The target is an EfeO-type cupredoxin-like domain-containing protein from Gammaproteobacteria, possibly a single domain of it. The binder is a nanobody.

Target sequence: MRKFLLPAVAVAVLAGLWWWLKPVSGAPTEPQTRHYRLSFVDGQYQGPETLTAYQGDTVQFDVFSDQDDAMHVHGYEKHLVLPSGATAVLRFTAENSGRFMLELHGSDLQFGALEVYPRR

Starting nanobody: QVQLQESGGGLVQPGGSLRLSCAASGFTISTVEMSWVRQAPGEGREWVSSIESDDGDTYYDDSVKGRFTIARDNVKNTLYLLMDSLKSDDTAVYYCTTIYYDSATGKYRLVWGQGTQVTVSS

This is the structural model for those sequences.
């Protein structure tokens, strides 16, 4: 009864299968476009501090600033010129999962983060 | 010195076409994001189009999508805006712009060209 080597192997196989097969709860099954509106007025950010997407999503930022500035998406290394008083658009595919800092270069303001969750 | 110089503007009829050029000096345009911005008389600035550095992804304001094409020529170090099916609403001064890291100040700032006038008139 305790001579079966199968219990230890079965536990290891089930643990590996559980880890490999456990679902990523809440993930959509197909890529979506995530549309974010970001606003900078009087040196203050008006928008969410954390923006979320899933790997493979298209992320679109519509960005307004009342001053000349530039936005940087760290990790993806995307830059966007922000002309004073206009809304500029940045759009890209979020191919990498992780947490990526969002910054304005002219204002030297780290205003938030893009969190990209894995997709199965 | 980092400089941008626009050219190619002019008077055209509705439905006409123009190609705007932006000659860059002092930096390599393929290493930075480049943008076109326009300003009509009595209006605020309007972002028109951008092209990213590495992958060359392009973006357009909805009002110009399908009519305008942003492109760059890395050999000539020149940015273009190909404008087709022009409308009176496209009348504006067009500027090219980019983000420049000024090593003397340690800060990023926008670099602007002088602008080129586009007038669409019937």
């Amino acid at each position: 009864m305790r001579k079966f080597l199968l219990p230890a192997v079965a536990v290891a196989v089930l643990a590996g299968l559980w880890w490999w097969l456990k679902p990523v709860s809440g993930a959509p099954t197909e890529p979506q476009t995530r549309h974010y509106r970001l606003s900078f007025v009087d040196g203050q950010y008006q928008g969410p501090e954390t923006l979320t997407a899933y790997q493979g999503d298209t992320v679109q930022f519509d960005v307004f600033s009342d001053q000349d500035d530039a936005m940087h998406v760290h990790g993806y290394e995307k830059h966007l010129v922000l002309p004073s008083g206009a809304t500029a658009v940045l759009r890209f595919t979020a191919e990498n999962s992780g947490r990526f800092m969002l910054e304005l270069h002219g204002s030297d303001l780290q205003f938030g983060a893009l969190e990209v969750y894995p997709r199965r | 010195q980092v400089q941008l110089q626009e050219s190619g503007g002019g008077l055209v009829q509705p439905g006409g076409s123009l190609r705007l050029s932006c000659a860059a000096s002092g930096f390599t345009i393929s290493t930075v994001e480049m943008s076109w911005v326009r300003q009509a008389p009595g209006e605020g600035r309007e972002w028109v189009s951008s092209i990213e550095s590495d992958d060359g992804d392009t973006y357009y304001d909805d009002s110009v999508k399908g009519r305008f094409t942003i492109a760059r020529d890395n050999v000539k170090n020149t940015l273009y805006l190909l404008m087709d099916s022009l409308k009176s609403d496209d009348t504006a001064v067009y500027y090219c712009t980019t983000i420049y890291y000024d090593s003397a100040t340690g800060k990023y700032r926008l670099v602007w060209g002088q602008g080129t006038q586009v007038t669409v008139s019937s």

The site centres on the target strand carrying K78, H79, L80 and V81, and the following loop with P83 and S84. Around them lie the target's A88 to R91, D68 to A70, and a loop bearing H105 and G106. Residues are numbered sequentially along each chain, without an antibody numbering scheme.

All structures here are computed, as are the effects judged from their interfaces; nothing is measured. Each candidate is compared with the reference, the best design so far, which is initially the starting nanobody.

## Candidate 1: position 33

What does E33->M do in the binder's CDR1?

Prediction: The effect is negative. E33 lies against the target's H79, L80 and V81. Methionine offers similar length without the charge, but this candidate cannot be placed reliably on the target, so contacts cannot explain the result.

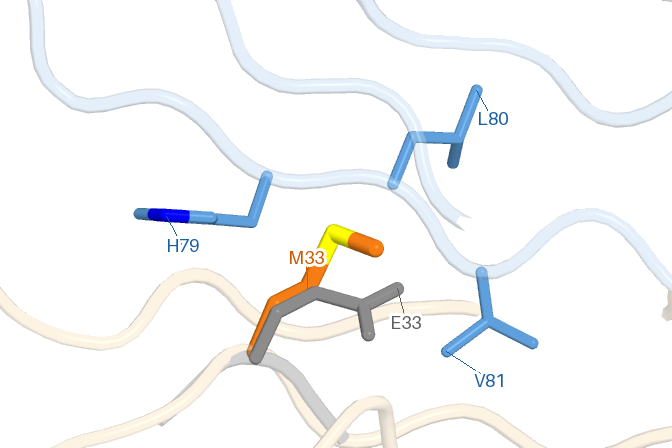
E33->M laid onto the earlier pose, with the old side chain gray, the new one orange, and target H79, L80 and V81 blue. The close-ups each come from a single predicted structure, whose polar contacts are dashed; the description keeps to bonds found in a majority of the models.

## Candidate 2: positions 52 and 110

What if E52->Y in CDR2 accompanies L110->H in CDR3?

Prediction: The pair has a strongly negative effect. In the reference, E52 only grazes target K78, H79 and L90, while L110 rests on target D68, D69 and V81. No dependable pose emerges with the new rings, and neither replacement can be singled out.

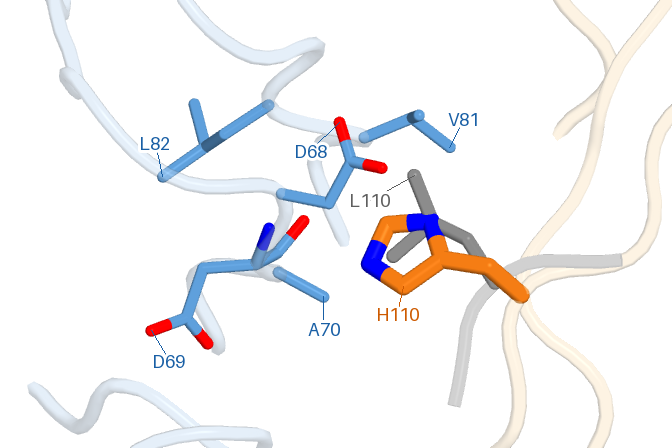
L110->H beside target D68, D69 and V81.

## Candidate 3: positions 99 and 108

How does CDR3 respond to I99->Y with Y108->S?

Prediction: The effect is roughly neutral. I99 touches target A70, H79 and V81, whereas Y99 meets target D69, A70 and H105 and hydrogen-bonds to the backbone of G106. The small S108 gives up its predecessor's contact with target H105, so gains and losses may cancel. The starting design remains the reference.

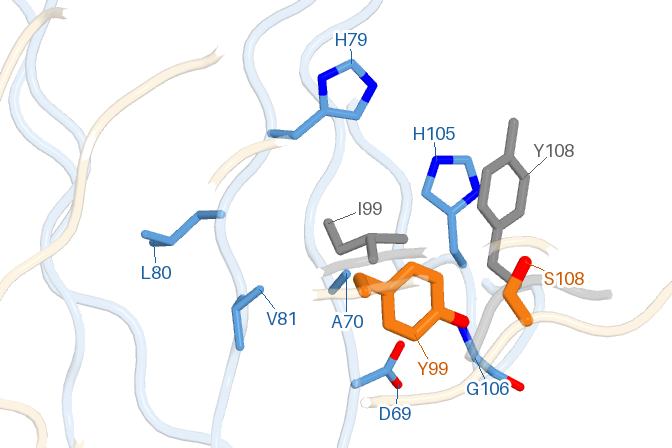
I99->Y and Y108->S near target D69, A70, H105 and G106.

## Candidate 4: position 50

What follows from lengthening a polar CDR2 side chain with S50->Q?

Prediction: A large positive effect follows. Serine scarcely reaches target L80. Glutamine lies against it and hydrogen-bonds to the backbone of its neighbours, H79 and V81. Its longer arm probably lets the amide, both a donor and an acceptor, pair with exposed backbone groups on the strand.

Elsewhere, binder R45 gains a hydrogen bond to target S84, and binder E33 leaves target L80 and V81. Q50 is carried forward in the new reference.

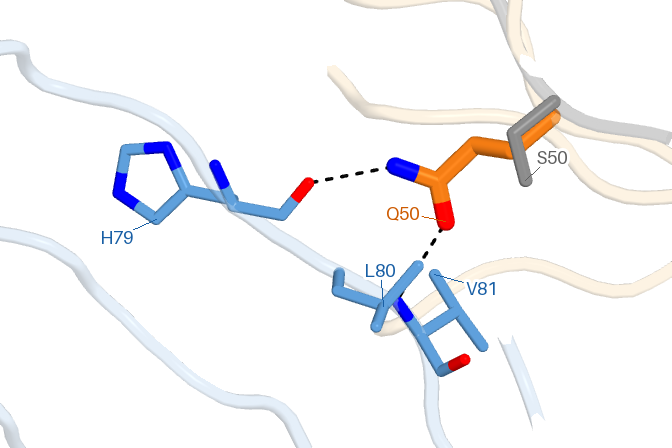
S50->Q beside target H79, L80 and V81.

## Candidate 5: position 99

With Q50 in place, what does I99->Y do by itself?

Prediction: Little changes overall. I99 now contacts only target A70. Tyrosine adds target D69 and V81 and a hydrogen bond to the G106 backbone, while binder D62 gains a salt bridge to target R91. However, binder Y108 loses target H105, which may offset these additions. The replacement is not kept.

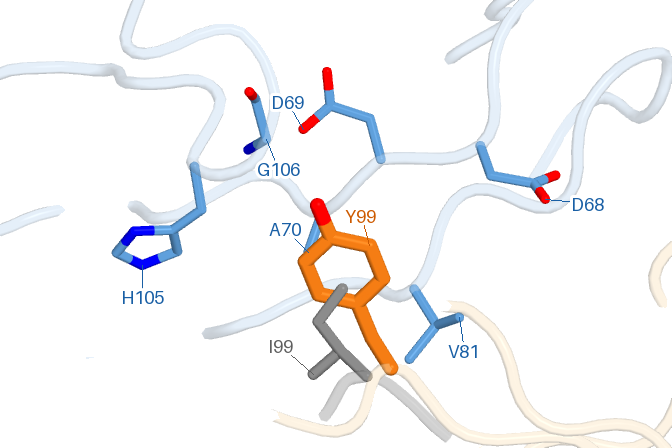
I99->Y among target D69, A70, V81 and G106.

## Candidate 6: position 59

How does a larger aromatic ring fare in CDR2, with Y59->W?

Prediction: Its effect is about neutral. Either ring lies on target L90 and R91, and tryptophan also hydrogen-bonds to the R91 backbone. This surface seems to accept both rings, and the added bond brings no evident advantage. Y59 stays.

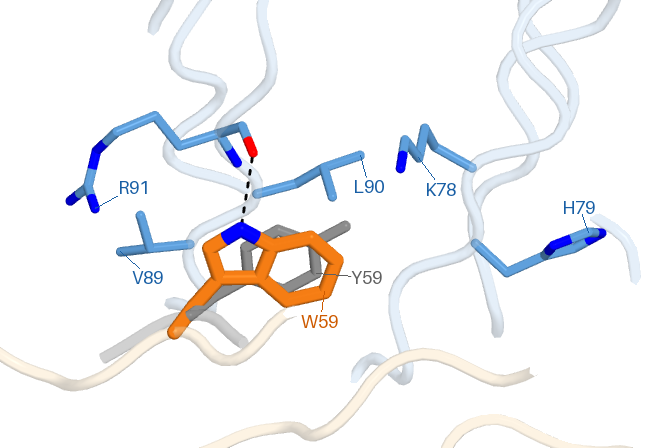
Y59->W beside target L90 and R91.

## Candidate 7: positions 50 and 99

What happens when Q50->T and I99->T come together?

Prediction: The effect is sharply negative. T50 only brushes target H79 and L80, losing glutamine's backbone hydrogen bonds, and binder R45 loses its bond to target S84. T99 touches target A70 just as isoleucine does. Threonine's short reach at 50 is the likelier cause, though the pair does not isolate it.

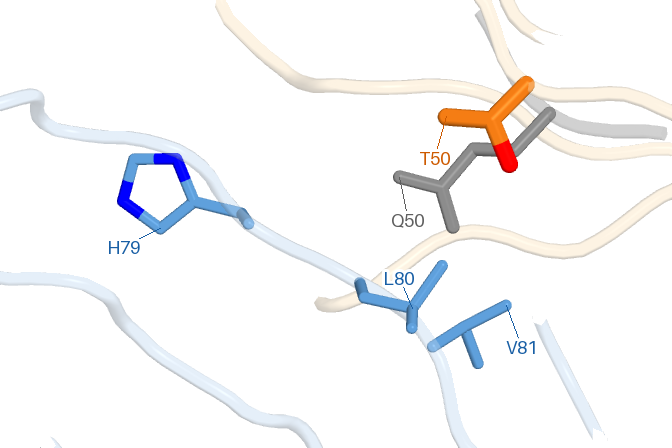
Q50->T facing target H79, L80 and V81.

## Candidate 8: position 57

Does the length of a CDR2 acid matter, as in D57->E?

Prediction: The result is essentially neutral. Aspartate and glutamate each form a salt bridge with target K78, whose flexible side chain can probably adjust to either. The reference keeps D57.

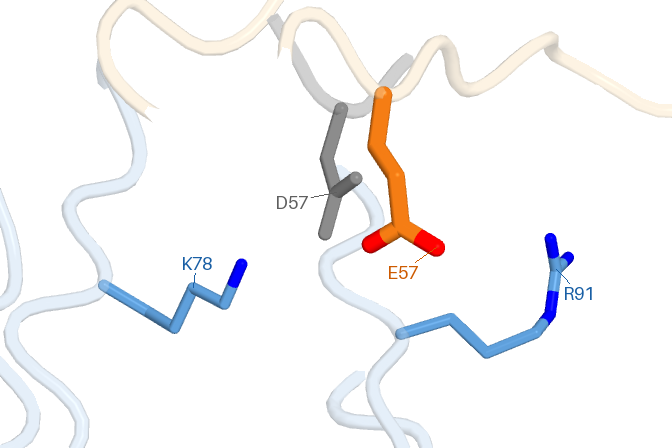
D57->E with target K78 and R91.

## Candidate 9: positions 108 and 110

What comes of combining Y108->L and L110->Q?

Prediction: Together they have a large negative effect. L108 keeps tyrosine's contact with target H105 and adds G106. Q110 retains target D68 but loses V81, and the bond from binder R45 to target S84 disappears. Taking a nonpolar partner away from that valine is a plausible cost, although either replacement could contribute.

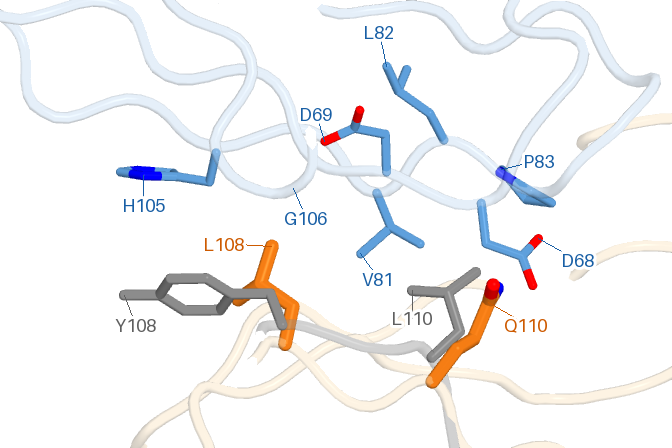
Y108->L and L110->Q near target D68, V81, H105 and G106.

## Candidate 10: position 110

What about L110->I, which only moves a branch in the side chain?

Prediction: This replacement comes out negative. Isoleucine keeps leucine's contacts with target D68 and V81 and adds D69, so the contacts do not account for the outcome. Branching nearer the backbone may fit less comfortably here.

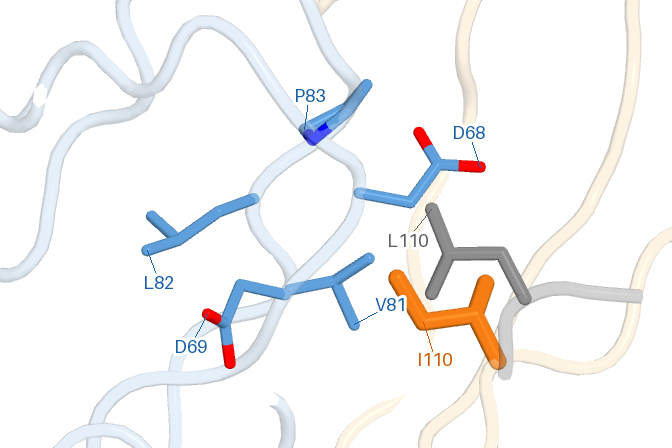
L110->I beside target D68, D69 and V81.

## Candidate 11: positions 33 and 110

How does the interface respond to E33->N with L110->H?

Prediction: The response is strongly negative. Where E33 leans on target H79, N33 hydrogen-bonds to its backbone. H110 keeps target D68, adds packing and a backbone hydrogen bond at D69, and loses V81. The new polar bonds may not repay the lost nonpolar contact, but the share of each replacement is unknown.

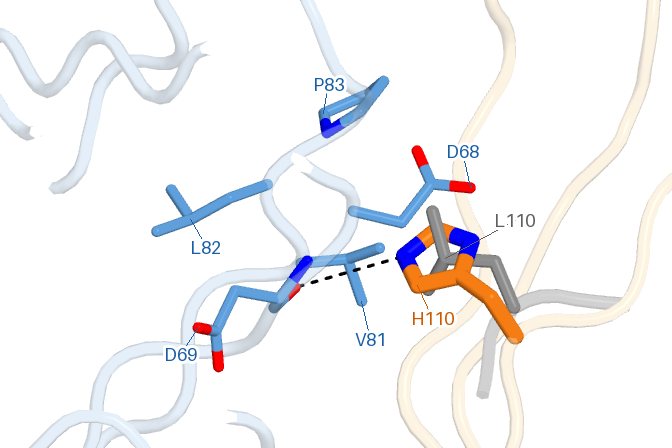
L110->H near target D68, D69 and V81.

## Candidate 12: positions 99 and 108

What does I99->Y do when paired with Y108->L?

Prediction: The combined effect is positive. Y99 keeps target A70 and adds V81. Whereas Y108 touches only target H105, L108 also reaches D69, A70 and G106. Binder Y101 gains a hydrogen bond to target H105.

Since I99->Y alone is neutral on this same reference, leucine appears to make the difference, perhaps by settling more closely against the target, with or without help from Y99. Both replacements join Q50 in the reference.

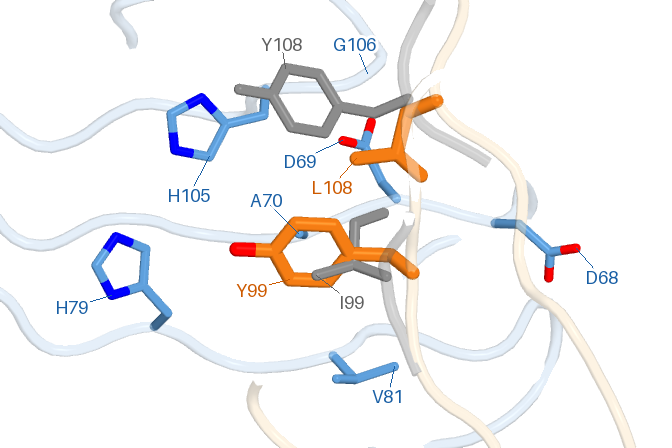
I99->Y and Y108->L among target D69, A70, V81, H105 and G106.

## Candidate 13: position 50

With CDR3 altered, what is the effect of Q50->S?

Prediction: It is negative, and large. Serine forfeits the backbone hydrogen bonds to target H79 and V81 and hardly meets L80. Binder R45 and W47 also lose target S84 and P83, respectively. Binder E33 regains target L80 and V81, even bonding to the V81 backbone, but apparently cannot substitute for glutamine. Q50 stays.

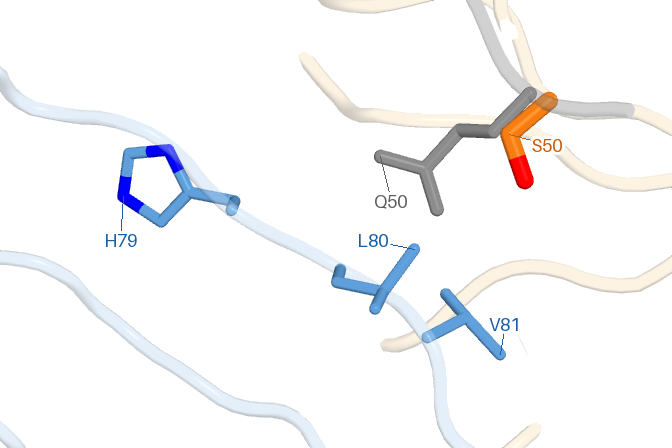
Q50->S opposite target H79, L80 and V81.

## Candidate 14: positions 59 and 97

What if Y59->W is joined by T97->A in CDR3?

Prediction: A strongly negative effect results. W59 covers target L90 and R91 as tyrosine does. Alanine loses threonine's faint touch on target V81, and binder L108 loses target A70.

These modest changes hardly explain so large an effect. Y59->W is neutral on an earlier reference, so suspicion falls on T97->A, perhaps through the shape of CDR3, but it is not tested alone.

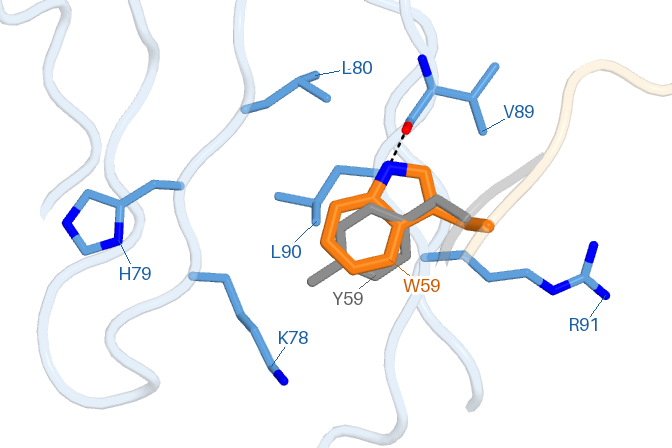
Y59->W near target V89, L90 and R91.

## Candidate 15: positions 35 and 99

What follows from S35->L in CDR1 together with Y99->I?

Prediction: The effect is positive. S35 is almost out of reach of target V81, while L35 rests on both V81 and P83, plausibly filling a nonpolar gap. I99 keeps target V81 but drops A70.

Binder W47 and E52 gain contacts with target L80 and H79, respectively, while binder R45, Y59 and Y101 lose interactions with target S84, R91 and H105. The credit belongs to the pair, and both replacements enter the reference.

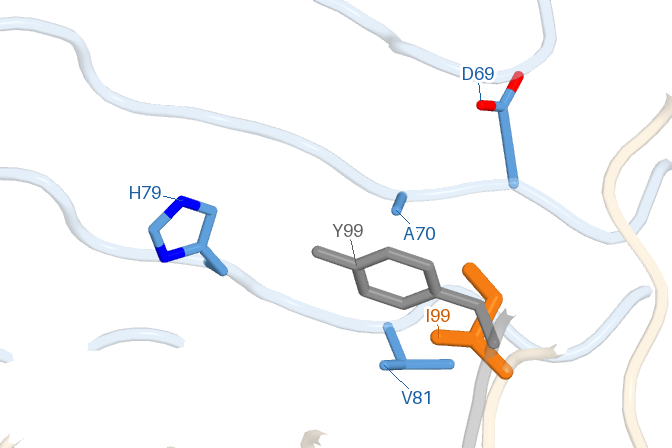
Y99->I beside target A70 and V81.

## Candidate 16: positions 59 and 110

What happens when Y59->F and L110->V each trim a side chain?

Prediction: Their joint effect is heavily negative. F59 lacks the hydroxyl but preserves the contact with target L90. L110 spans target D68, V81 and P83, whereas V110 reaches only D68. Withdrawal from that nonpolar patch is the likelier explanation, though a role for the hydroxyl cannot be excluded.

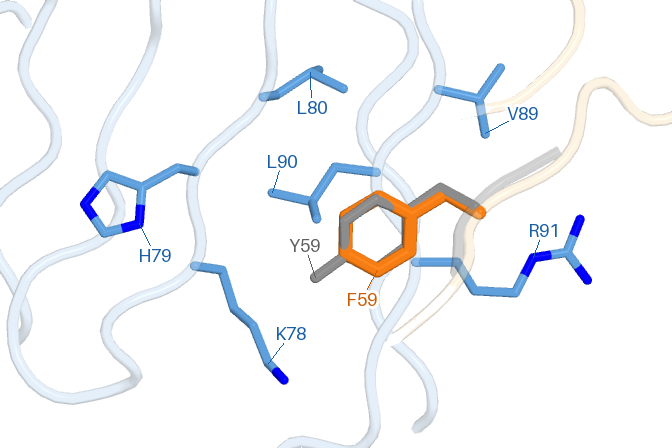
Y59->F beside target L90 and R91.

## What this target favors

The best design overall is candidate 15, which differs from the start by S35->L, S50->Q and Y108->L. Their combined predicted effect is strongly positive, and the interface is modelled with confidence.

Final nanobody: QVQLQESGGGLVQPGGSLRLSCAASGFTISTVEMLWVRQAPGEGREWVSQIESDDGDTYYDDSVKGRFTIARDNVKNTLYLLMDSLKSDDTAVYYCTTIYYDSATGKLRLVWGQGTQVTVSS

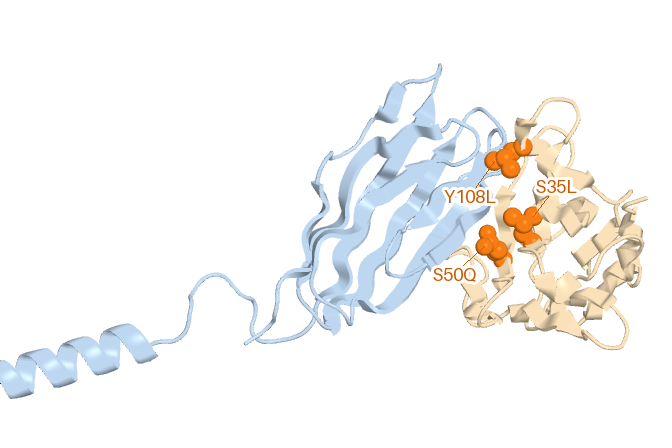
The final complex, with the target pale blue, the binder pale orange, and the side chains that differ from the start as orange spheres.

The predictions most clearly favor glutamine at binder position 50, long enough to hydrogen-bond to the target backbone at H79 and V81. They also favor nonpolar cover over target V81 and P83, supplied by binder L35 and L110 with support from V37, W47, I99 and W112. Leucine at binder position 108 appears to suit the surface around target D69 and G106.

Around this core, the modelled interface pairs binder R45, D57 and D62 with the opposite charges of target D68, K78 and R91. There seems to be some freedom in the binder: either acid serves at 57, isoleucine or tyrosine at 99, and tyrosine or, as a lone replacement, tryptophan at 59.

The predictions disfavor short side chains at binder position 50, methionine at 33 and isoleucine at 110. Histidine, glutamine and valine at 110, like alanine at 97, also call for caution, although that evidence comes only from paired replacements. Extra contacts alone do not ensure tighter predicted binding. The favored binder reaches the backbone of the target's central strand and fits the nonpolar patch beside it.